Mutating a minibinder against a bacterial (2Fe-2S)-binding protein

Our target is a bacterial (2Fe-2S)-binding protein, or possibly one domain of it: MPKVTVLPEHKVYEVAAGDSVLNAVEAVNGELPFGCHHGTCSTCMTRVVSGMENLDPPNEQEKSTLSDFDAEPDQRLMCQAVIRGDITVDYS

Our starting design is an 80-residue minibinder: SNAFRNMVEDVREEIRKNPKKALRMMRYFIKRLLKKKKVSEKLKRVLRKLKEILKEFKKENPDSEEADELIYLIDYILNR

A model of the two together, with the target as the first chain:
């Protein structure tokens, strides 16, 4: 099962693959500090410190949102990024 | 541009139903922009719309310290 490590708290969640990072963490009764479920995906924009290759590439909707909000190359939307393997994210 | 409109519309709706969540959504967005060296004009327009929402919220919630802080932070970003 993929592991999601959340910095700076160093919380680790073991999650199912195939859903967004946010949904996967919530399915195991975890909570990401800055996620939202209302389609305002910019509030869940987070730096991926490691494991970017373990997320599906952004689809056109995520790409558009990342561009609109001037995202850096290491930032993804936790409510849209589909998890396939271990990642570490940093909310600092 | 649709993402900007969607975000502003979501905040406007949420601030009536769950103000604490709406303020948290805005705080995270504003804090991320504080870390940027430069903020684009399109994002400044979003900040101005969020400021309008906060000002309307304060009319009914004059004691809200968080709304005061968020307005201050928006003004700081817009004027630096």
């Amino acid at each position: 099962m993929p592991k999601v490590t959340v910095l700076p708290e160093h919380k680790v969640y073991e999650v199912a693959a195939g859903d967004s990072v946010l949904n996967a963490v919530e399915a195991v009764n975890g909570e990401l500090p800055f996620g939202c479920h209302h389609g305002t995906c910019s509030t869940c924009m987070t730096r991926v410190v490691s494991g970017m290759e373990n997320l599906d590439p952004p689809n056109e909707q995520e790409k558009s949102t990342l561009s609109d909000f001037d995202a850096e190359p290491d930032q993804r939307l936790m409510c849209q990024a589909v998890i396939r393997g271990d990642i570490t994210v940093d909310y600092s | 541009s649709n993402a900007f409109r969607n975000m502003v519309e979501d905040v406007r709706e949420e601030i009536r139903k769950n103000p604490k969540k709406a303020l948290r959504m805005m705080r995270y967005f504003i804090k991320r922009l504080l870390k940027k060296k430069k903020v684009s004009e399109k994002l400044k327009r979003v900040l101005r719309k969020l400021k309008e929402i906060l000002k309307e919220f304060k009319k009914e919630n004059p004691d809200s310290e968080e709304a005061d802080e968020l307005i201050y932070l928006i003004d700081y970003i817009l004027n630096r």

Let's begin with the site. On the target, a helical stretch presents T65, D68 and F69, followed by a loop with D70 and E72. The site also takes in the loop running from F34 to T43, the strand residue M45, and Y91 and S92 at the end of the chain.

The binder meets this surface with three helices. From the first, A3 rests on target T65, F4 on D68 and F69, M7 on F69, and D10 near H38. From the second, M25 touches target T43, Y28 lies against F34, T43 and Y91, F29 meets F69, R32 meets M45, and K35 hydrogen bonds to the backbone of S92. In the following loop, binder K36 forms a salt bridge with target E72, and from the third helix L43 covers target F69 and D70.

Every structure and outcome here is computed, and none has been measured in an experiment. Each variant adds one mutation to the reference, meaning the best design so far, and is compared with it.

We start with Y28E, and predicted binding is weaker. In the reference, this tyrosine lays its ring against target F34, T43 and Y91 and hydrogen bonds to the backbone of M45. With glutamate, the model cannot place the binder with confidence. A plausible reading is that a negative charge is unwelcome on this largely nonpolar patch.

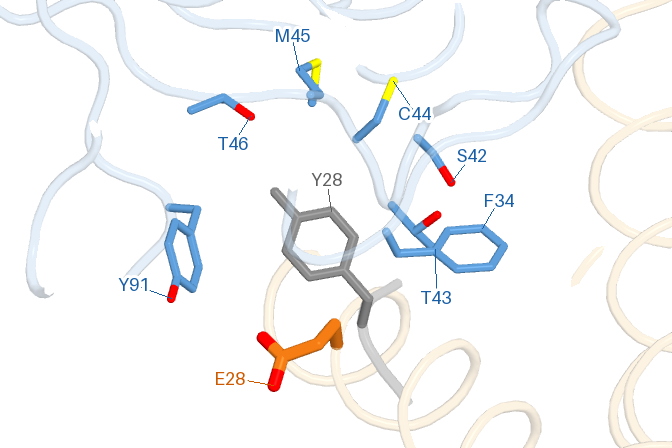
Y28E beside target F34, T43, M45 and Y91, with the old side chain in gray, the new one in orange and target residues in blue. Throughout, dashed lines are the polar contacts of just the one model drawn; the text goes by what most predictions agree on, which may be fewer bonds.

Next is F4R, which scores below the reference. The phenylalanine sits against target D68 and F69, and the arginine variant has no reliable docked position. You might expect arginine to pair with D68, but nonpolar contact with F69 is probably worth more.

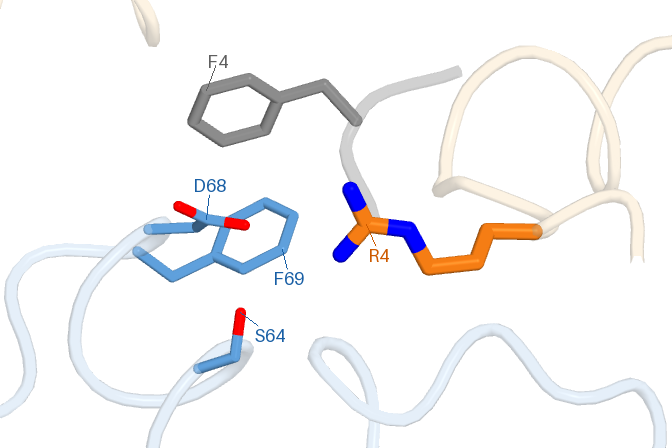
F4R laid onto the earlier design's pose, near target S64, D68 and F69.

With L43A, computed binding goes down. Leucine reaches from the third helix to target F69 and D70, and once it is trimmed to a methyl group the binding mode becomes uncertain. Alanine is likely too short to span that gap.

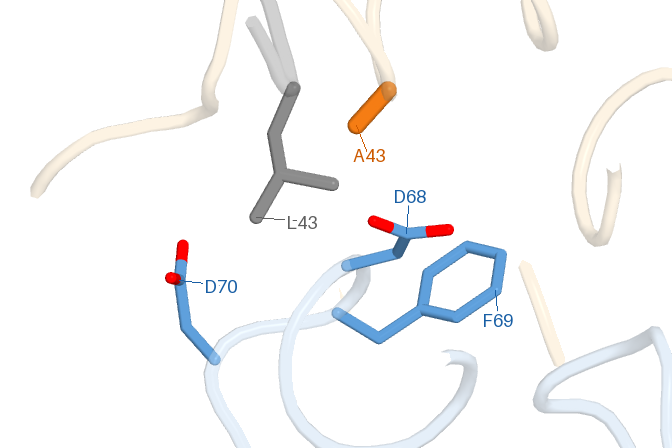
L43A with target D68, F69 and D70.

N6Q, in the first helix, leaves predicted affinity about the same. Asparagine only grazes target T40, while glutamine, one carbon longer, settles against it. The added contact brings no clear benefit, so the starting design remains our reference.

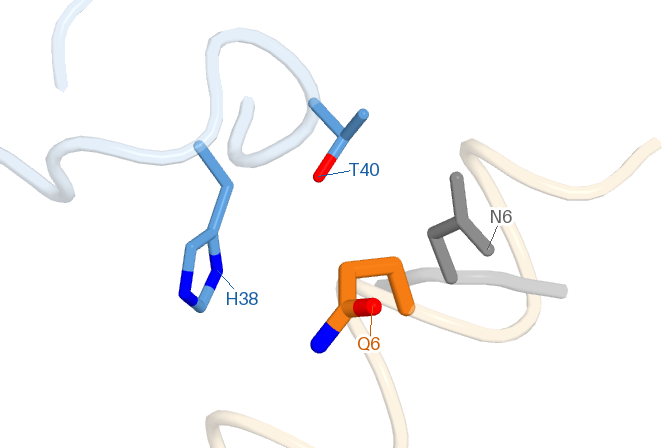
N6Q with target H38 and T40.

At the binder's very first residue we try S1L, and the modelled interaction gets weaker. Serine just brushes target D68, yet with leucine the model finds no convincing arrangement. So light a contact hardly explains that, though a greasy side chain may be a poor neighbour for an aspartate.

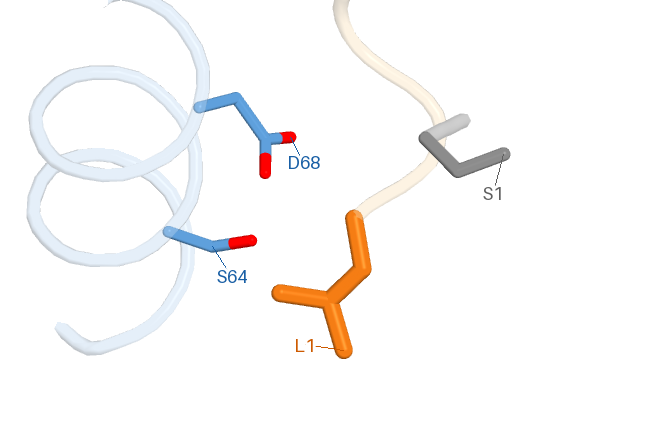
S1L superimposed on the earlier design's pose, near target S64 and D68.

Now A3N, for which predicted binding is stronger. Alanine simply rests on target T65. Asparagine keeps that contact, touches T40, and hydrogen bonds to Q61, S64 and D68. Its amide can both donate and accept hydrogen bonds, which seems well suited to this polar cluster. Elsewhere, binder R24 picks up a hydrogen bond to the backbone of target P33. We carry A3N forward in the new reference.

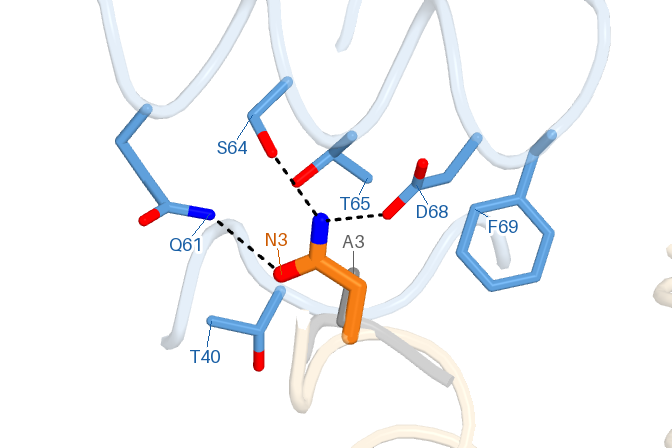
A3N among target T40, Q61, S64, T65 and D68.

M7F scores level with that reference. Methionine lies against target C41 and F69, and phenylalanine does the same. Binder R24 meanwhile trades its bond to target P33 for contact with F34. Either large nonpolar side chain apparently fills the space, and we keep methionine.

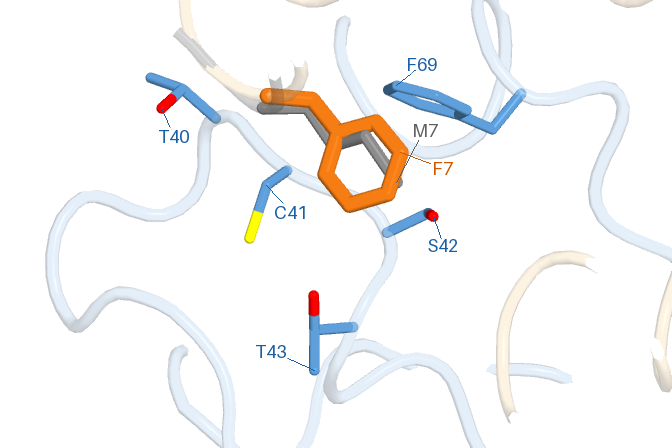
M7F with target C41, F69 and their neighbours T40, S42 and T43.

At the same position, M7V makes predicted affinity decrease sharply. In place of methionine's contacts with target C41 and F69, we get a complex the model cannot settle on. Valine is nonpolar too, but it is short, and its branching near the backbone suits helices less well. Reach is probably what methionine and phenylalanine share and valine lacks.

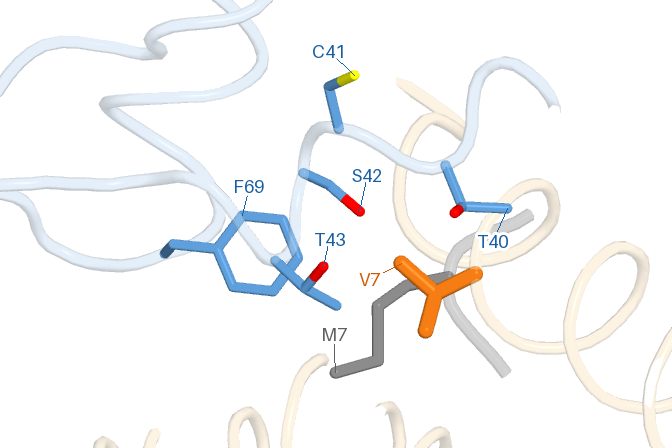
M7V beside target T40, C41, S42, T43 and F69.

Back at the start of the chain, S1N leaves computed binding essentially unchanged. In the current reference, serine hydrogen bonds to target D68, and asparagine does likewise. Taken with the leucine variant, this suggests a preference for a small polar residue. Serine stays.

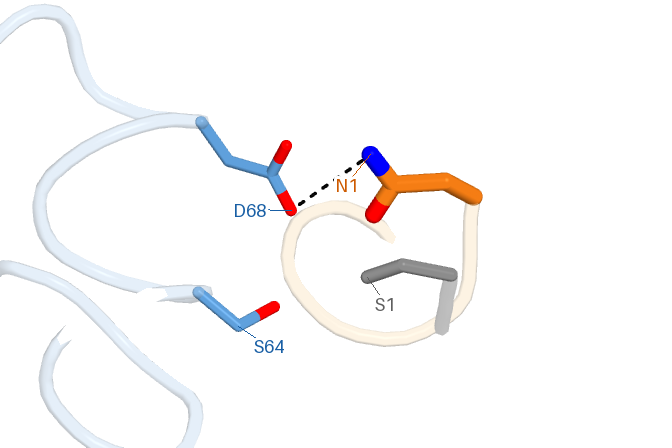
S1N with target S64 and D68.

With Y28S, the modelled interaction holds about steady. Tyrosine's contacts with target F34 and Y91 give way to a hydrogen bond from serine to the backbone of T43, and binder R24 lets go of target P33. So the ring appears dispensable, at least when a small neutral residue finds a bond of its own. The reference keeps tyrosine.

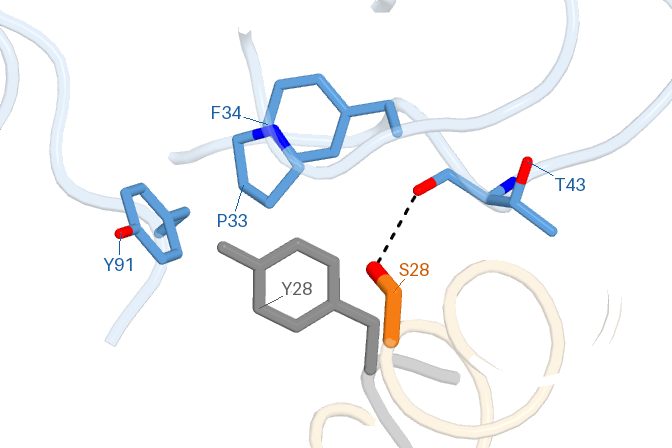
Y28S with target P33, F34, T43 and Y91.

Then comes Y28D, and predicted binding is much weaker. The ring again leaves target F34 and Y91, but this time no dependable complex emerges. Serine is tolerated while both acidic residues do harm, which points to the negative charge, more than the missing ring, as the likely problem.

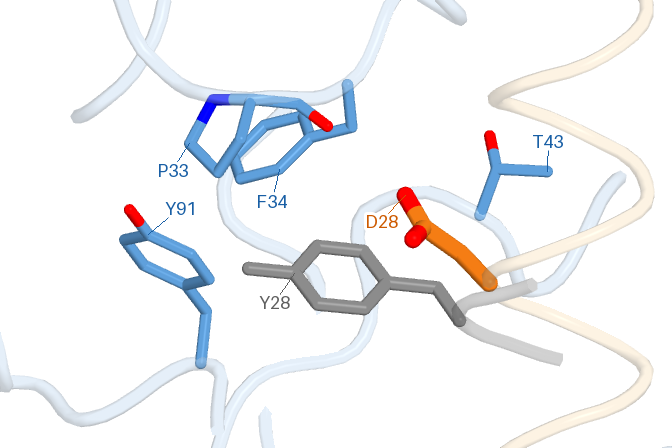
Y28D beside target P33, F34, T43 and Y91.

K49D reverses a charge in the third helix, and predicted affinity increases. Neither lysine nor aspartate makes lasting contact with the target, and the only interface change is that binder N6 comes away from target T40. The contacts don't explain this gain. It might reflect an effect on the binder's own fold or charge balance. K49D joins A3N in the reference.

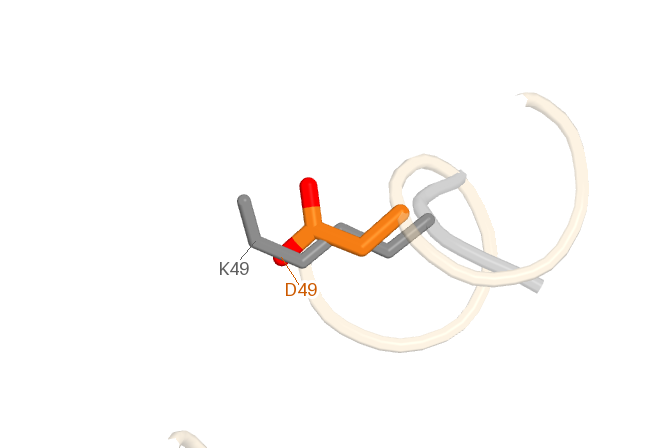
K49D, with no target residue close enough to be drawn.

N3Y scores far below this reference. Asparagine hydrogen bonds to target Q61, S64 and D68 while resting on T65, whereas tyrosine leaves the binder's placement in doubt. The ring is presumably too bulky for this spot, and its distant hydroxyl is unlikely to stand in for the amide.

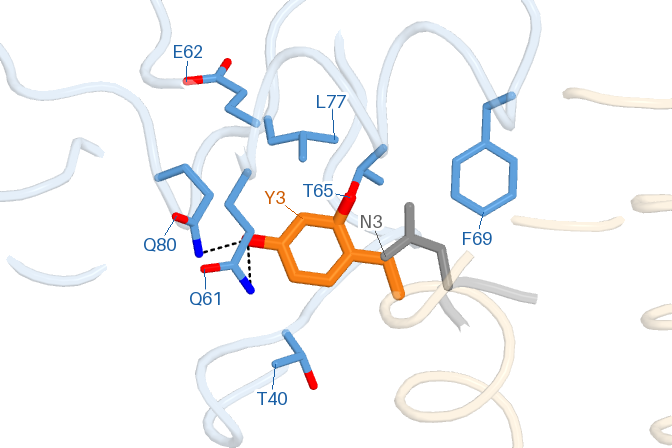
N3Y with target T40, Q61, E62, T65 and F69.

Further along the first helix we make D10L, and computed binding goes up. Aspartate only skims target H38, T40 and C41. Leucine nestles against C36 and C41, and binder N3 gains a hydrogen bond to target T65. The sulfur-bearing cysteine side chains probably make better partners for a hydrocarbon than for a carboxylate. The reference now carries A3N, K49D and D10L.

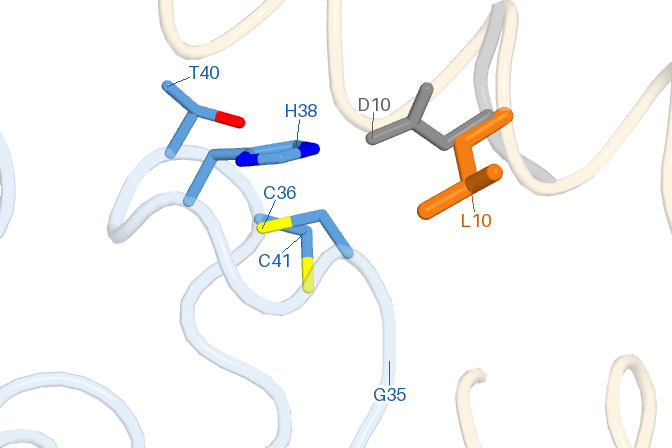
D10L with target G35, C36, H38, T40 and C41.

R24Q, in the second helix, makes no real difference to predicted binding. By now the arginine has no persistent contact with the target, and glutamine has none either. Binder K21 loses its contact with target G35, at no evident cost. We keep arginine.

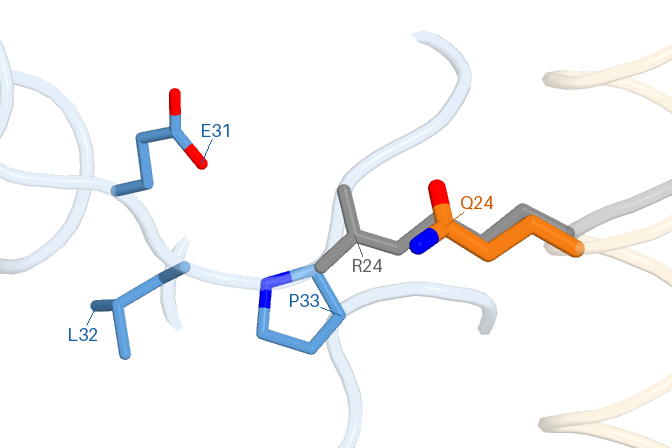
R24Q near target E31, L32 and P33.

With L43G, the modelled interaction gets much weaker. Leucine covers target F69 and D70, while glycine makes no sustained contact at all and may also loosen the helix. Alongside the alanine variant, this argues that the position needs a substantial side chain.

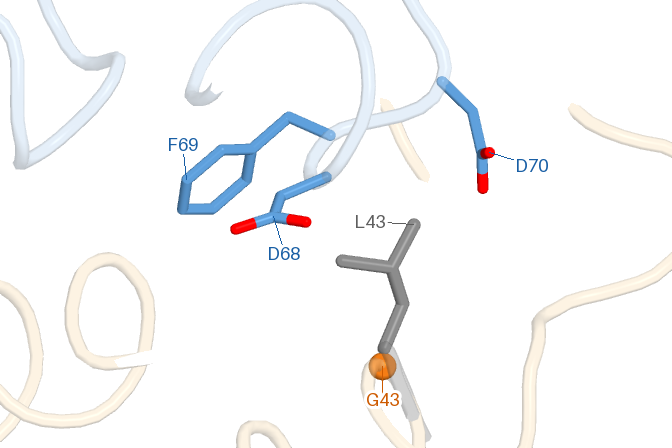
L43G beside target D68, F69 and D70.

For F29W, predicted affinity decreases. Tryptophan keeps phenylalanine's contact with target F69 and even adds a hydrogen bond to S42. The contacts alone don't account for the drop, although the larger ring may crowd its neighbours. An extra hydrogen bond does not guarantee a better design.

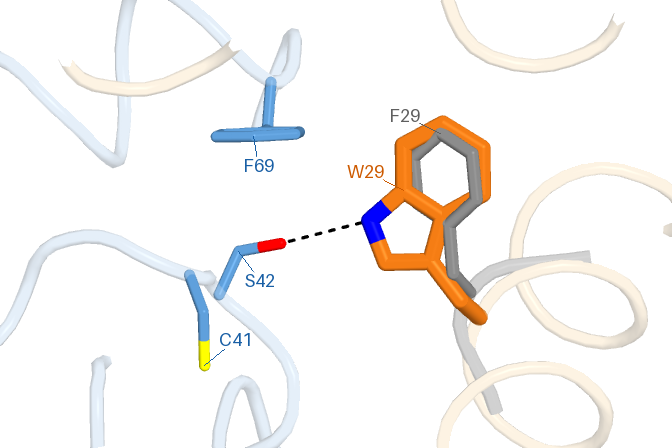
F29W with target C41, S42 and F69.

L10Q scores below the reference. Glutamine still touches target C36 and hydrogen bonds to the backbone of G35 and C36, but it gives up leucine's contact with C41. Since leucine outperforms both aspartate and glutamine, nonpolar contact with the cysteines seems to matter more here than polar bonds.

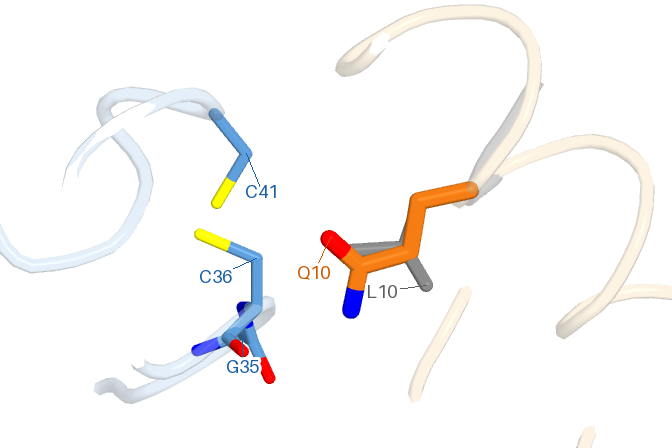
L10Q with target G35, C36 and C41.

With N3T, computed binding goes down steeply. Asparagine hydrogen bonds to target Q61, S64, T65 and D68. Threonine touches T40 and retains the bond to D68, but loses the rest. Being small and polar is evidently not enough, and the amide's reach and geometry are the likely advantage.

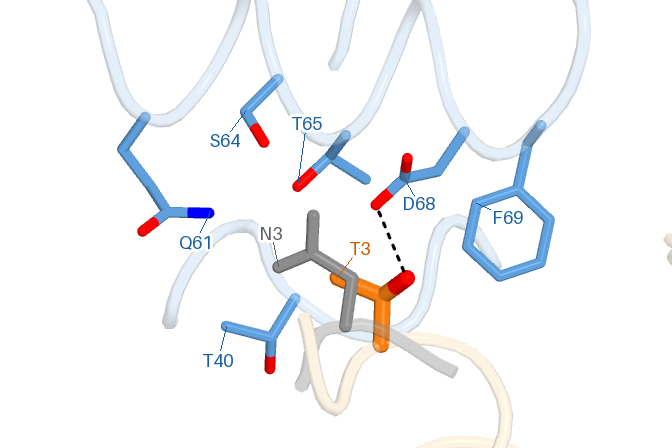
N3T among target T40, Q61, S64, T65 and D68.

That leaves us with the best design overall, which carries A3N, D10L and K49D and has far stronger predicted binding than the start, with a confidently modelled interface.

Here is its sequence: SNNFRNMVELVREEIRKNPKKALRMMRYFIKRLLKKKKVSEKLKRVLRDLKEILKEFKKENPDSEEADELIYLIDYILNR

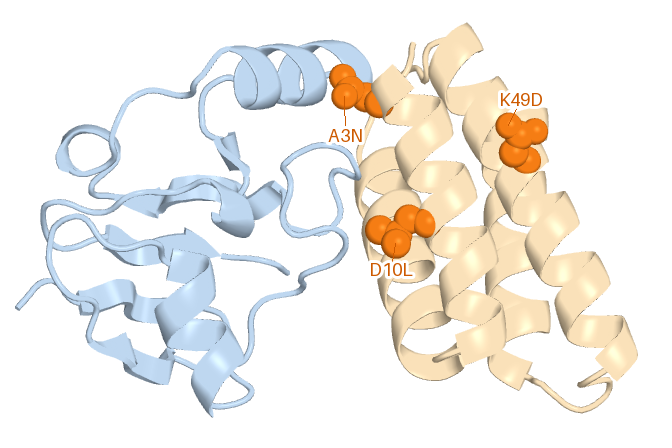
The whole final complex, with the target in pale blue, the binder in pale orange and the side chains that differ from the start as orange spheres.

So what does this target want from a binder? The predictions favor a nonpolar cluster around target F69, built from binder F4, M7, F29 and L43. Position 7 needs a large nonpolar side chain, either methionine or phenylalanine. Positions 4 and 29 do better with phenylalanine than with arginine and tryptophan respectively, and position 43 needs leucine's bulk. Next door, leucine at position 10 extends the nonpolar surface onto target C36 and C41.

For the target's polar cluster of Q61, S64, T65 and D68, the predictions favor asparagine at binder position 3, with serine or asparagine at position 1 also meeting D68. Position 28 accepts tyrosine or serine. Aspartate is preferred over lysine at position 49 for reasons the contacts don't reveal, while positions 6 and 24 are indifferent to glutamine. Binder R32, K35, K36 and S40 add polar contacts with target S42, S92, E72 and D70, but their importance is untested.

The changes to avoid, going by these predictions, are shortening the side chains at positions 7 and 43, putting an acid at 28 or leucine at 1, placing aspartate or glutamine against the target's cysteines, and replacing the asparagine at 3 with something bulky or branched.